The target is a gp53-like domain-containing protein from Megamonas funiformis, possibly a single domain of it: FPIVQFIQWGITSDGKKGVSFPIVFKNVHALTMGNLNNTSWSPHFRDVTTTGFKATVEGTGYSYHGYWIAIGK

The starting binder is an antibody Fv: VH: EVQLQQSGAELVKPGASVKLSCKASGYTFTDDIIHWVKQRPGRGLEWIGRIDPEYDEIKYNLKFKSKATLTVDKPSSTAYMQLSSLTSEDSAVYYCARDYGGLGPGMHYWGQGTTLTVSS VL: QAVVTQESALTTSPGETVTLTCRSSTGAITTSHYVNWVQEKPRHLFTGLIGGTSKRIPGVPARFSGSLIGNKAALTITGAQTEDEAIYFCALITPTTSVFGGGTKLTVL

Predicted structure:
Amino acid sequence: FPIVQFIQWGITSDGKKGVSFPIVFKNVHALTMGNLNNTSWSPHFRDVTTTGFKATVEGTGYSYHGYWIAIGK
Amino acid sequence: EVQLQQSGAELVKPGASVKLSCKASGYTFTDDIIHWVKQRPGRGLEWIGRIDPEYDEIKYNLKFKSKATLTVDKPSSTAYMQLSSLTSEDSAVYYCARDYGGLGPGMHYWGQGTTLTVSS
Amino acid sequence: QAVVTQESALTTSPGETVTLTCRSSTGAITTSHYVNWVQEKPRHLFTGLIGGTSKRIPGVPARFSGSLIGNKAALTITGAQTEDEAIYFCALITPTTSVFGGGTKLTVL
Repeated sequence: FPIVQFIQWGITSDGKKGVSFPIVFKNVHALTMGNLNNTSWSPHFRDVTTTGFKATVEGTGYSYHGYWIAIGK
Repeated sequence: EVQLQQSGAELVKPGASVKLSCKASGYTFTDDIIHWVKQRPGRGLEWIGRIDPEYDEIKYNLKFKSKATLTVDKPSSTAYMQLSSLTSEDSAVYYCARDYGGLGPGMHYWGQGTTLTVSS
Repeated sequence: QAVVTQESALTTSPGETVTLTCRSSTGAITTSHYVNWVQEKPRHLFTGLIGGTSKRIPGVPARFSGSLIGNKAALTITGAQTEDEAIYFCALITPTTSVFGGGTKLTVL
């Protein structure tokens, strides 16, 4: 049987405290995040696991606010 | 209740160093950034720097980079600021302030301040 | 490096709406910045009002609001009260630094 990838998505107002995936992945292949208020402030993904991730503003410790998309199996 | 309790007033001589403390309570210490701020009479507020206790990431105002050193002690939930080579220009009230990320960036909750007097 | 400018003093009356502003020397304040508003009352009592430009801190009265107006950040007090007499600071927050304005002394007569 082919291996099927799936997409999960959401929003967080406090990425530093962490985001839990609705469904646990076996592997995370891609993760991206859009900034709701400022596209010039890049996300810094931290503690990426099969259960979730954290996101801060790159080069800082500020919490990241935005929409996220994760792809994996 | 009280979220940031700062150490007591200090009277020190020029050329010395001092270490000011800011004890956090009522939240998970490593969740939030701690800022340090200087206030002199008639001179408003100056931002000294901030520290992220989770990752030990620090940003300094360039004016204070050779003057101030920010550290944390995670077990005691305490932030520290050391000021070196003290002069009369360092006499001020110093504040720590909690930056709660869920409210966007900012100095949201303030300590009561520590008065430092540098006198010969 | 940025200089952040505020009105040095404003006078209002109880019940009136007053707007304090915060301007940067380096250009417009936009959504690429965050603005923090802080109140100082006598004996060095500092209270955060607004974080993230527009988010009211829990426990702050609903009459306080933060926004962007034109090229400036603004703190609006809708229906000022006598206890709102204080000094108000804005801080411009960026990924690398924070810069305070000079503060606005608000008098409520």

The site combines loops around D14, W41 and Y62, helical K16 and K17, and strand residues including R46, K54 and T56. Target residues have no prefix, while H: and L: mark the binder's heavy and light chains, each numbered sequentially. At the start, H:D52 and H:E57 form salt bridges with K16 and R46, H:I33 and H:P105 lie against Y62, and L:Y34 and L:P95 meet W41.

Every structure and outcome here is computed, and nothing has been measured. Each step is compared with the reference, the best design so far.

## Step 1: CDR-L1

If the binder carried L:T31N and L:H33Q, would it bind more strongly?

Prediction: No, binding stays about the same.

L:N31 trades the threonine's faint touch on N38 for packing against T39. L:Q33 brushes W41, where the histidine had no steady partner. These modest polar swaps seem to add little, and the starting design remains the reference.

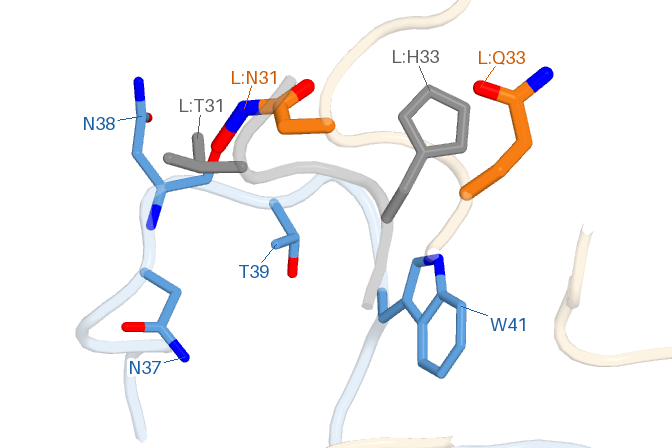
L:T31N and L:H33Q near N38, T39 and W41, with old side chains gray, new ones orange and target residues blue. Only one of the repeated predictions is pictured each time, with dashes for its possible hydrogen bonds; the text goes by what most predictions agree on, which may be fewer bonds.

## Step 2: CDR-H3 and CDR-L3

What do H:P105R and L:T94Q do to binding?

Prediction: They leave it essentially unaltered.

H:R105 keeps the proline's contact with Y62 and adds a hydrogen bond to the S63 backbone. L:Q94 only grazes W41, as the threonine did. New hydrogen bonds reach G61 and Y62, but L:S32 loses its backbone bond to W41, perhaps offsetting them. Neither mutation is kept.

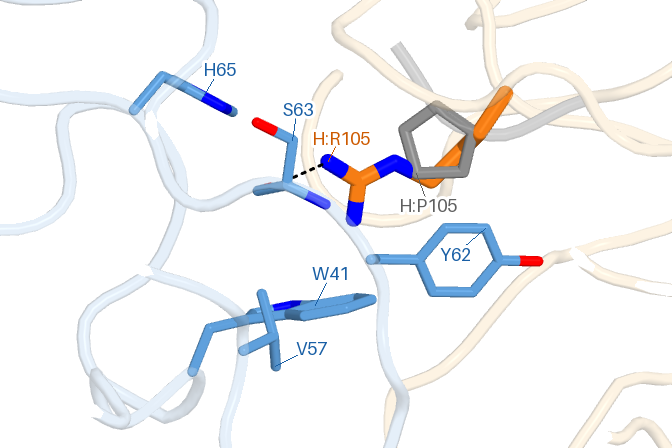
H:P105R with W41, Y62, S63 and H65.

## Step 3: CDR-H3

Is the variant with H:Y100W and H:G101A better, worse or a tie?

Prediction: A tie.

H:W100 just reaches K17, whereas the tyrosine made no lasting contact. H:A101 extends the glycine's light touch on S63 to D14 and K16. Such glancing contacts probably bury too little surface to matter, and the reference stands.

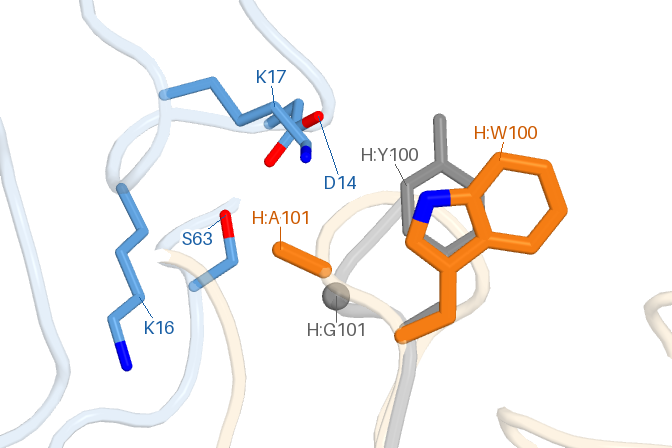
H:Y100W and H:G101A beside D14, K16, K17 and S63.

## Step 4: CDR-H3 and CDR-L1

Would H:G101W with L:T31Y strengthen binding?

Prediction: No, it stays much as it is.

H:W101 rests against D14, K17 and S63, and L:Y31 turns a slight touch on N38 into real packing. All these partners are polar, so they may offer little reward for aromatic bulk. Both mutations are dropped.

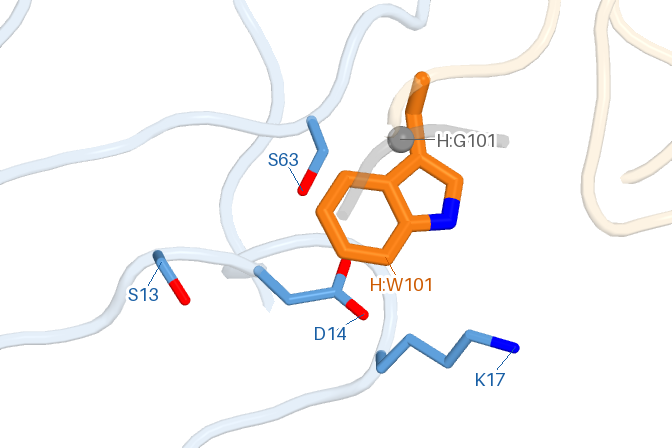
H:G101W among S13, D14, K17 and S63.

## Step 5: CDR-H1 and CDR-L3

How do H:D32L and L:P95I affect binding?

Prediction: Binding is roughly unchanged.

H:L32 skims K16, where the aspartate had no steady contact. L:I95 retains the proline's packing with W41 and also reaches T60. As in step 2, H:H35 gains a hydrogen bond to Y62 while L:S32 loses its bond to W41. The reference is retained.

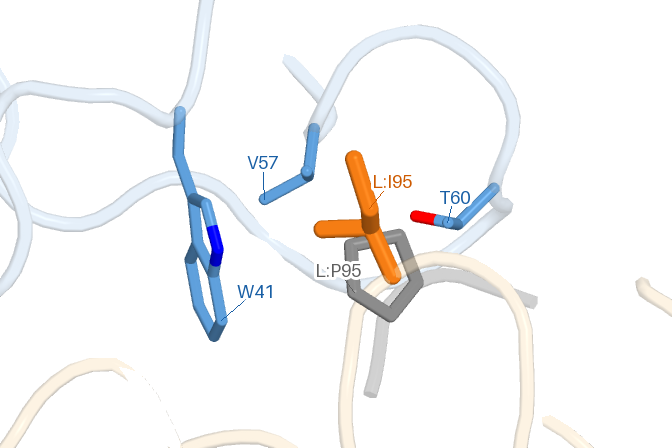
L:P95I with W41, V57 and T60.

## Step 6: CDR-H1 and CDR-H2

Which tag fits H:I33Y with H:Y55R: better, worse or tie?

Prediction: Worse.

In the reference, H:I33 fits against G61 and Y62, and H:Y55 against R46. The variant cannot be placed reliably on the target, so its contacts are unknown. Tyrosine might crowd the loop, or arginine might repel R46. The pair is discarded.

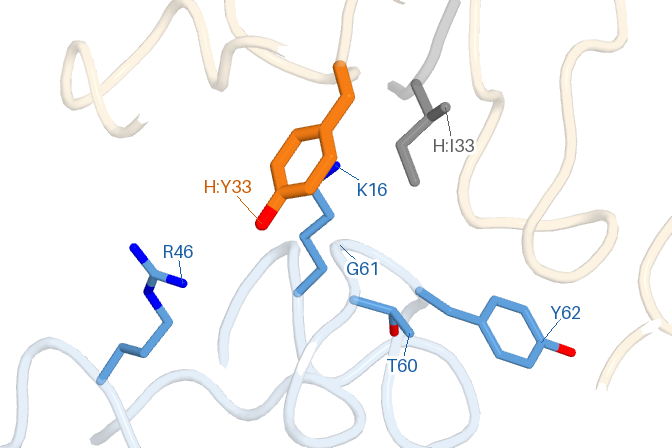
H:I33Y with K16, R46, G61 and Y62.

## Step 7: CDR-H3

If the binder carried H:G101D and H:G102D, would it hold the target more tightly?

Prediction: No, about as tightly as before.

H:D101 hydrogen-bonds to the backbone of S63, which the glycine only brushed, but brings a negative charge close to D14. The two effects may cancel. Position H:102 stays without a steady contact, and neither mutation is adopted.

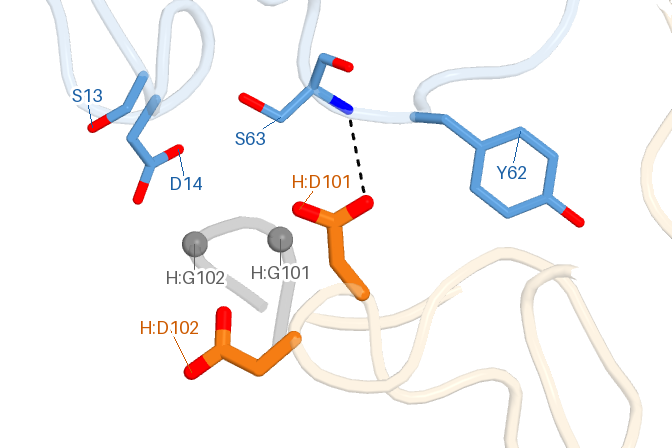
H:G101D and H:G102D near D14, Y62 and S63.

## Step 8: CDR-H3 and CDR-L3

What is the consequence of H:Y100H and L:T94N for binding?

Prediction: No appreciable change.

Neither tyrosine nor histidine at H:100 engages the target steadily. L:N94 adds only a faint touch on Y62 to the one on W41. L:Y34 picks up N37, while L:S32 loses its bond to W41. Both mutated positions appear peripheral, and the reference stays.

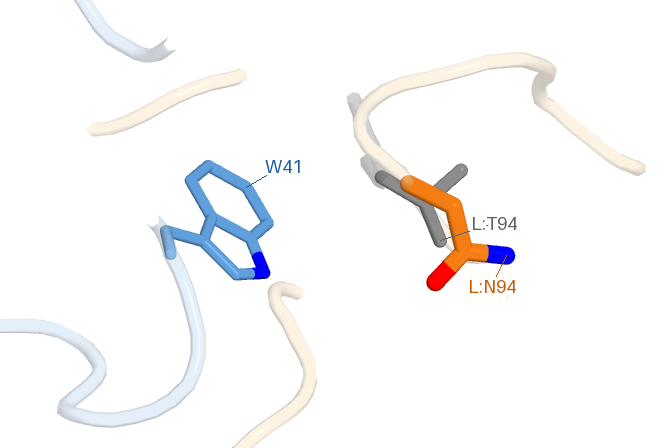
L:T94N next to W41.

## Step 9: CDR-H2 and CDR-H3

Do H:R50E and H:Y100I come out better, worse or tied?

Prediction: Tied.

H:R50 only skirts T60 and Y62, whereas H:E50 packs with Y62 and hydrogen-bonds to it. H:I100 has no steady partner. The cost of pulling a carboxylate out of water may consume what the new bond provides. The starting design is still the reference.

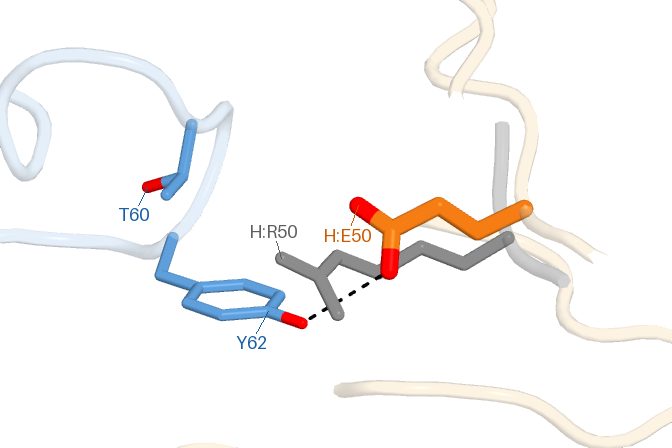
H:R50E facing T60 and Y62.

## Step 10: CDR-H2 and CDR-L1

Would H:R50F and L:Y34F make binding stronger?

Prediction: Yes, it gets stronger.

H:F50 lies against both T60 and Y62, which the arginine hardly reached. An uncharged ring plausibly covers this methyl and aromatic surface more cheaply than arginine or glutamate. L:F34 keeps W41 and adds N38. Salt bridges also form from H:D32 to K17 and from H:E54 to K16. The credit cannot be divided, and both mutations enter the reference.

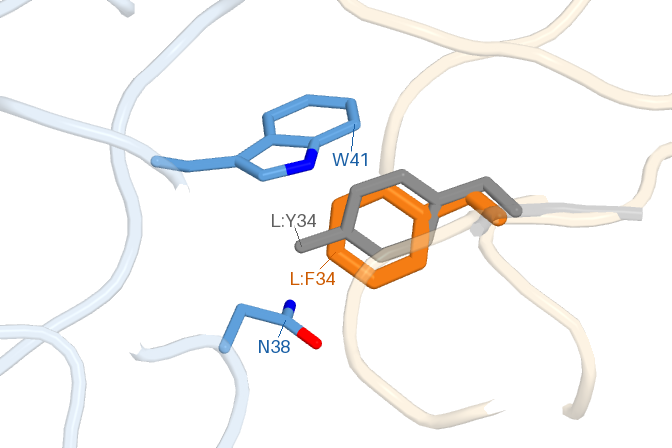
L:Y34F beside N38 and W41.

## Step 11: CDR-H2 and CDR-L1

What happens to binding with H:Y55F and L:S32D?

Prediction: It is enhanced.

H:F55 gives up the tyrosine's hydrogen bond to D47, keeps R46, and settles against K16, K54 and T56. The long carbon stems of lysine and arginine can make a good bed for a ring. L:D32 preserves the backbone bond to W41 and exchanges the one to N38 for bonds to the side chain and backbone of S40. Either change could help, and both are carried forward.

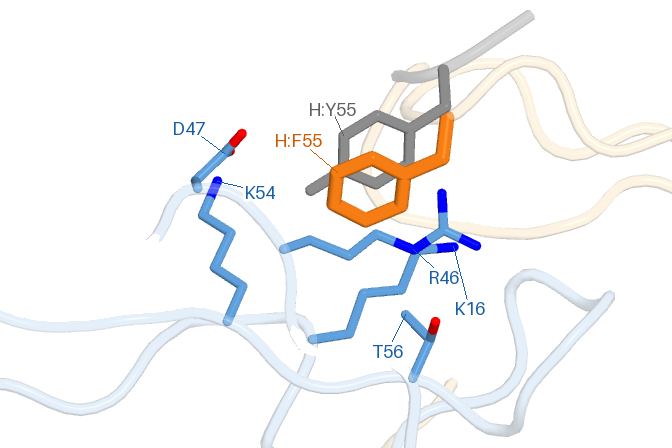
H:Y55F among K16, R46, D47, K54 and T56.

## Step 12: CDR-H2 and CDR-H3

Should H:D56G with H:G101N be tagged better, worse or tie?

Prediction: Better.

H:N101 hydrogen-bonds to D14, where glycine offered only a light touch on S63. Its neutral amide can donate to that carboxylate, which the alanine, tryptophan and aspartate variants did not do. Position H:56 has no steady contact before or after, but glycine may relax the loop, and H:E54 no longer sits close to the like-charged D47. Both mutations join the reference.

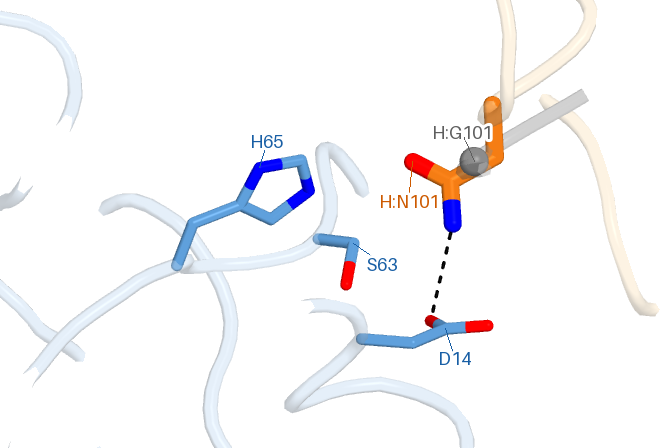
H:G101N with D14, S63 and H65.

## Step 13: CDR-H2

If the binder carried H:F50T and H:D52I, would binding get stronger?

Prediction: No, it weakens greatly.

Threonine removes the ring covering T60 and Y62. Isoleucine removes the acid that pairs with K16 and lies against G61. No trustworthy arrangement of the complex emerges, so the damage cannot be assigned to either loss. The step 12 design remains the reference.

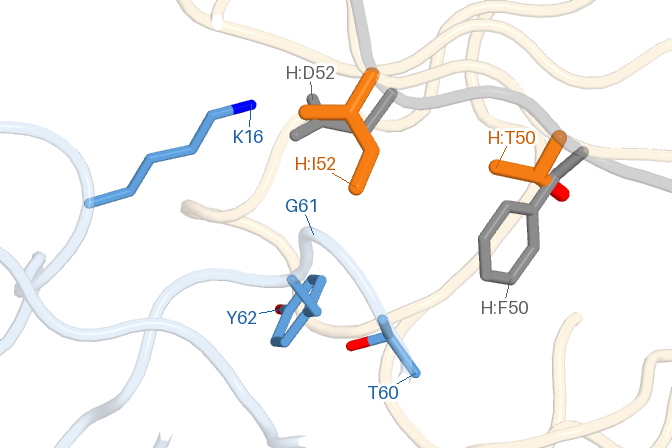
H:F50T and H:D52I with K16, T60, G61 and Y62.

## Step 14: CDR-H1 and CDR-L1

How does binding respond to H:I33D and L:D32S?

Prediction: It is reduced.

H:D33 hydrogen-bonds to the G61 backbone but loses the isoleucine's packing with Y62. Restoring L:S32 trades the bonds to S40 and W41 for a backbone bond to N38. H:D99 also leaves Y62, and H:N101 leaves D14. A charge beside the Y62 ring may be costly, as may the loss at S40. Neither mutation is kept.

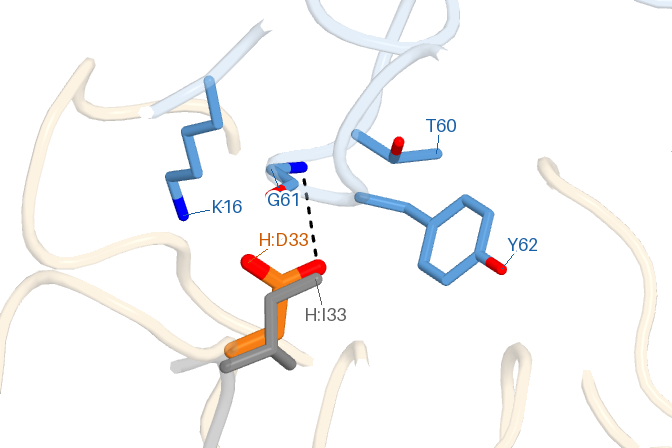
H:I33D near T60, G61 and Y62.

## Step 15: CDR-H1 and CDR-L2

Is H:I33V with L:I57A better, worse or a tie?

Prediction: Better.

H:V33 meets G61 and Y62 just as isoleucine did, and L:57 has no steady target contact in either form. The slightly smaller valine may let the loop seat closer, since H:T30 gains a backbone bond to K16 and H:H35 regains Y62. Other hydrogen bonds, to Y62 and W41, disappear, so the contacts do not fully explain the gain. This pair becomes part of the reference.

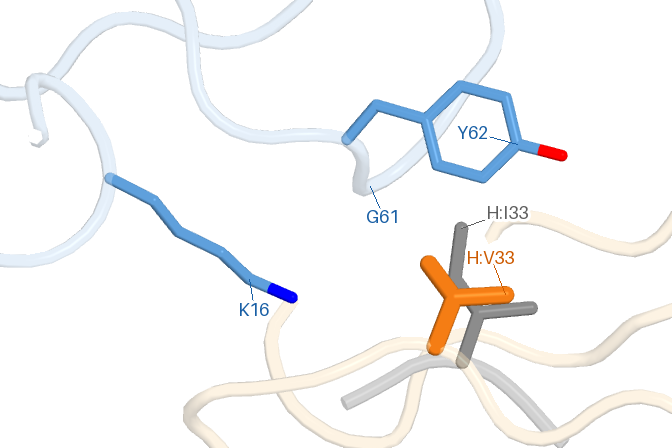
H:I33V with K16, G61 and Y62.

## Step 16: CDR-H1 and CDR-H2

Would H:T30Q and H:F50H tighten binding?

Prediction: No, they weaken it.

H:Q30 loses the backbone bond to K16 and merely brushes it. H:H50 stays against Y62 and hydrogen-bonds to it, but gives up T60. Bonds from H:K59 to G59 and H:N101 to S13 also go. Together with step 9, this suggests that nonpolar coverage at H:50 is worth more than a bond to Y62, though H:T30Q may share the blame. The reference holds.

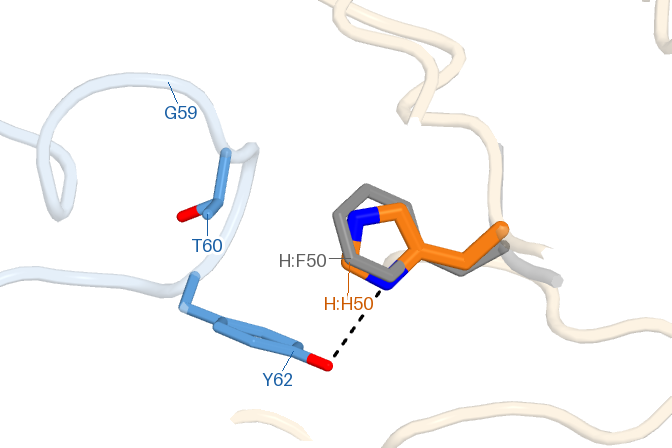
H:F50H beside G59, T60 and Y62.

## Step 17: CDR-H1 and CDR-L1

What do H:V33P and L:T31N mean for binding?

Prediction: Reduced binding.

H:P33 still contacts G61 and Y62, but proline constrains the backbone, which may explain why nearby H:T30 loses its bond to K16. L:N31 stays against N38 without the threonine's hydrogen bond to that residue's backbone. H:N101 shifts away from S13 and D14 toward G61, Y62 and S63. Both mutations are dropped.

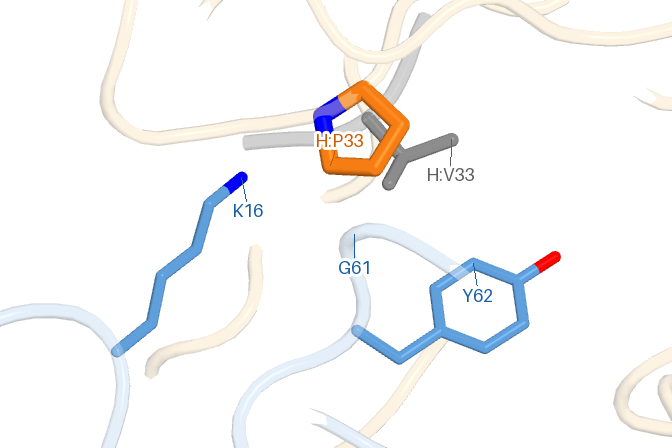
H:V33P with K16, G61 and Y62.

## What the predictions favor

The best design comes from step 15: VH: EVQLQQSGAELVKPGASVKLSCKASGYTFTDDVIHWVKQRPGRGLEWIGFIDPEFGEIKYNLKFKSKATLTVDKPSSTAYMQLSSLTSEDSAVYYCARDYNGLGPGMHYWGQGTTLTVSS VL: QAVVTQESALTTSPGETVTLTCRSSTGAITTDHFVNWVQEKPRHLFTGLIGGTSKRAPGVPARFSGSLIGNKAALTITGAQTEDEAIYFCALITPTTSVFGGGTKLTVL

It carries H:I33V, H:R50F, H:Y55F, H:D56G, H:G101N, L:S32D, L:Y34F and L:I57A. Its predicted binding is far better than that of the start, with moderate confidence in the modelled interface.

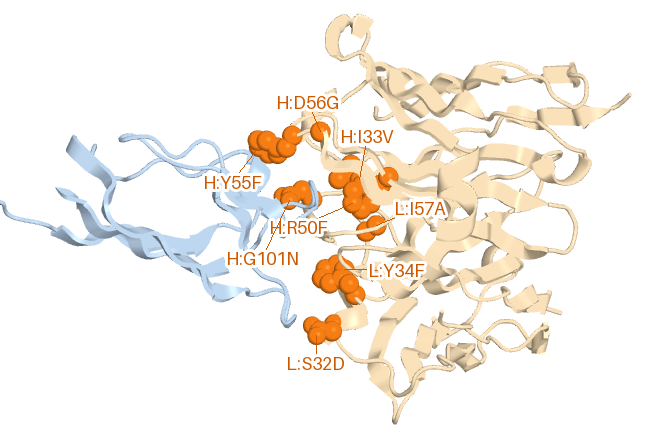
The final complex, with the target pale blue, the binder pale orange and side chains that differ from the start as orange spheres.

Because mutations came in pairs, preferences at single positions are inferences. The predictions favor nonpolar cover for T60, G61 and Y62, using phenylalanine at H:50 and a compact branched residue at H:33. They also favor phenylalanine at L:34 against W41, and at H:55 against K16, R46, K54 and T56.

Around these contacts, the preferred design places acids opposite basic residues: H:D31 with K17, H:D52 with K16, H:E54 with K54 and H:E57 with R46. A neutral amide at H:101 serves S13, D14 and S63, and aspartate at L:32 bonds to S40.

The variants predicted to bind less well argue against tyrosine, aspartate or proline at H:33, arginine at H:55, threonine or histidine in place of H:F50, and disturbing the K16 contacts of H:T30 and H:D52. Added bulk at H:100, H:101 or L:31 brings no predicted gain.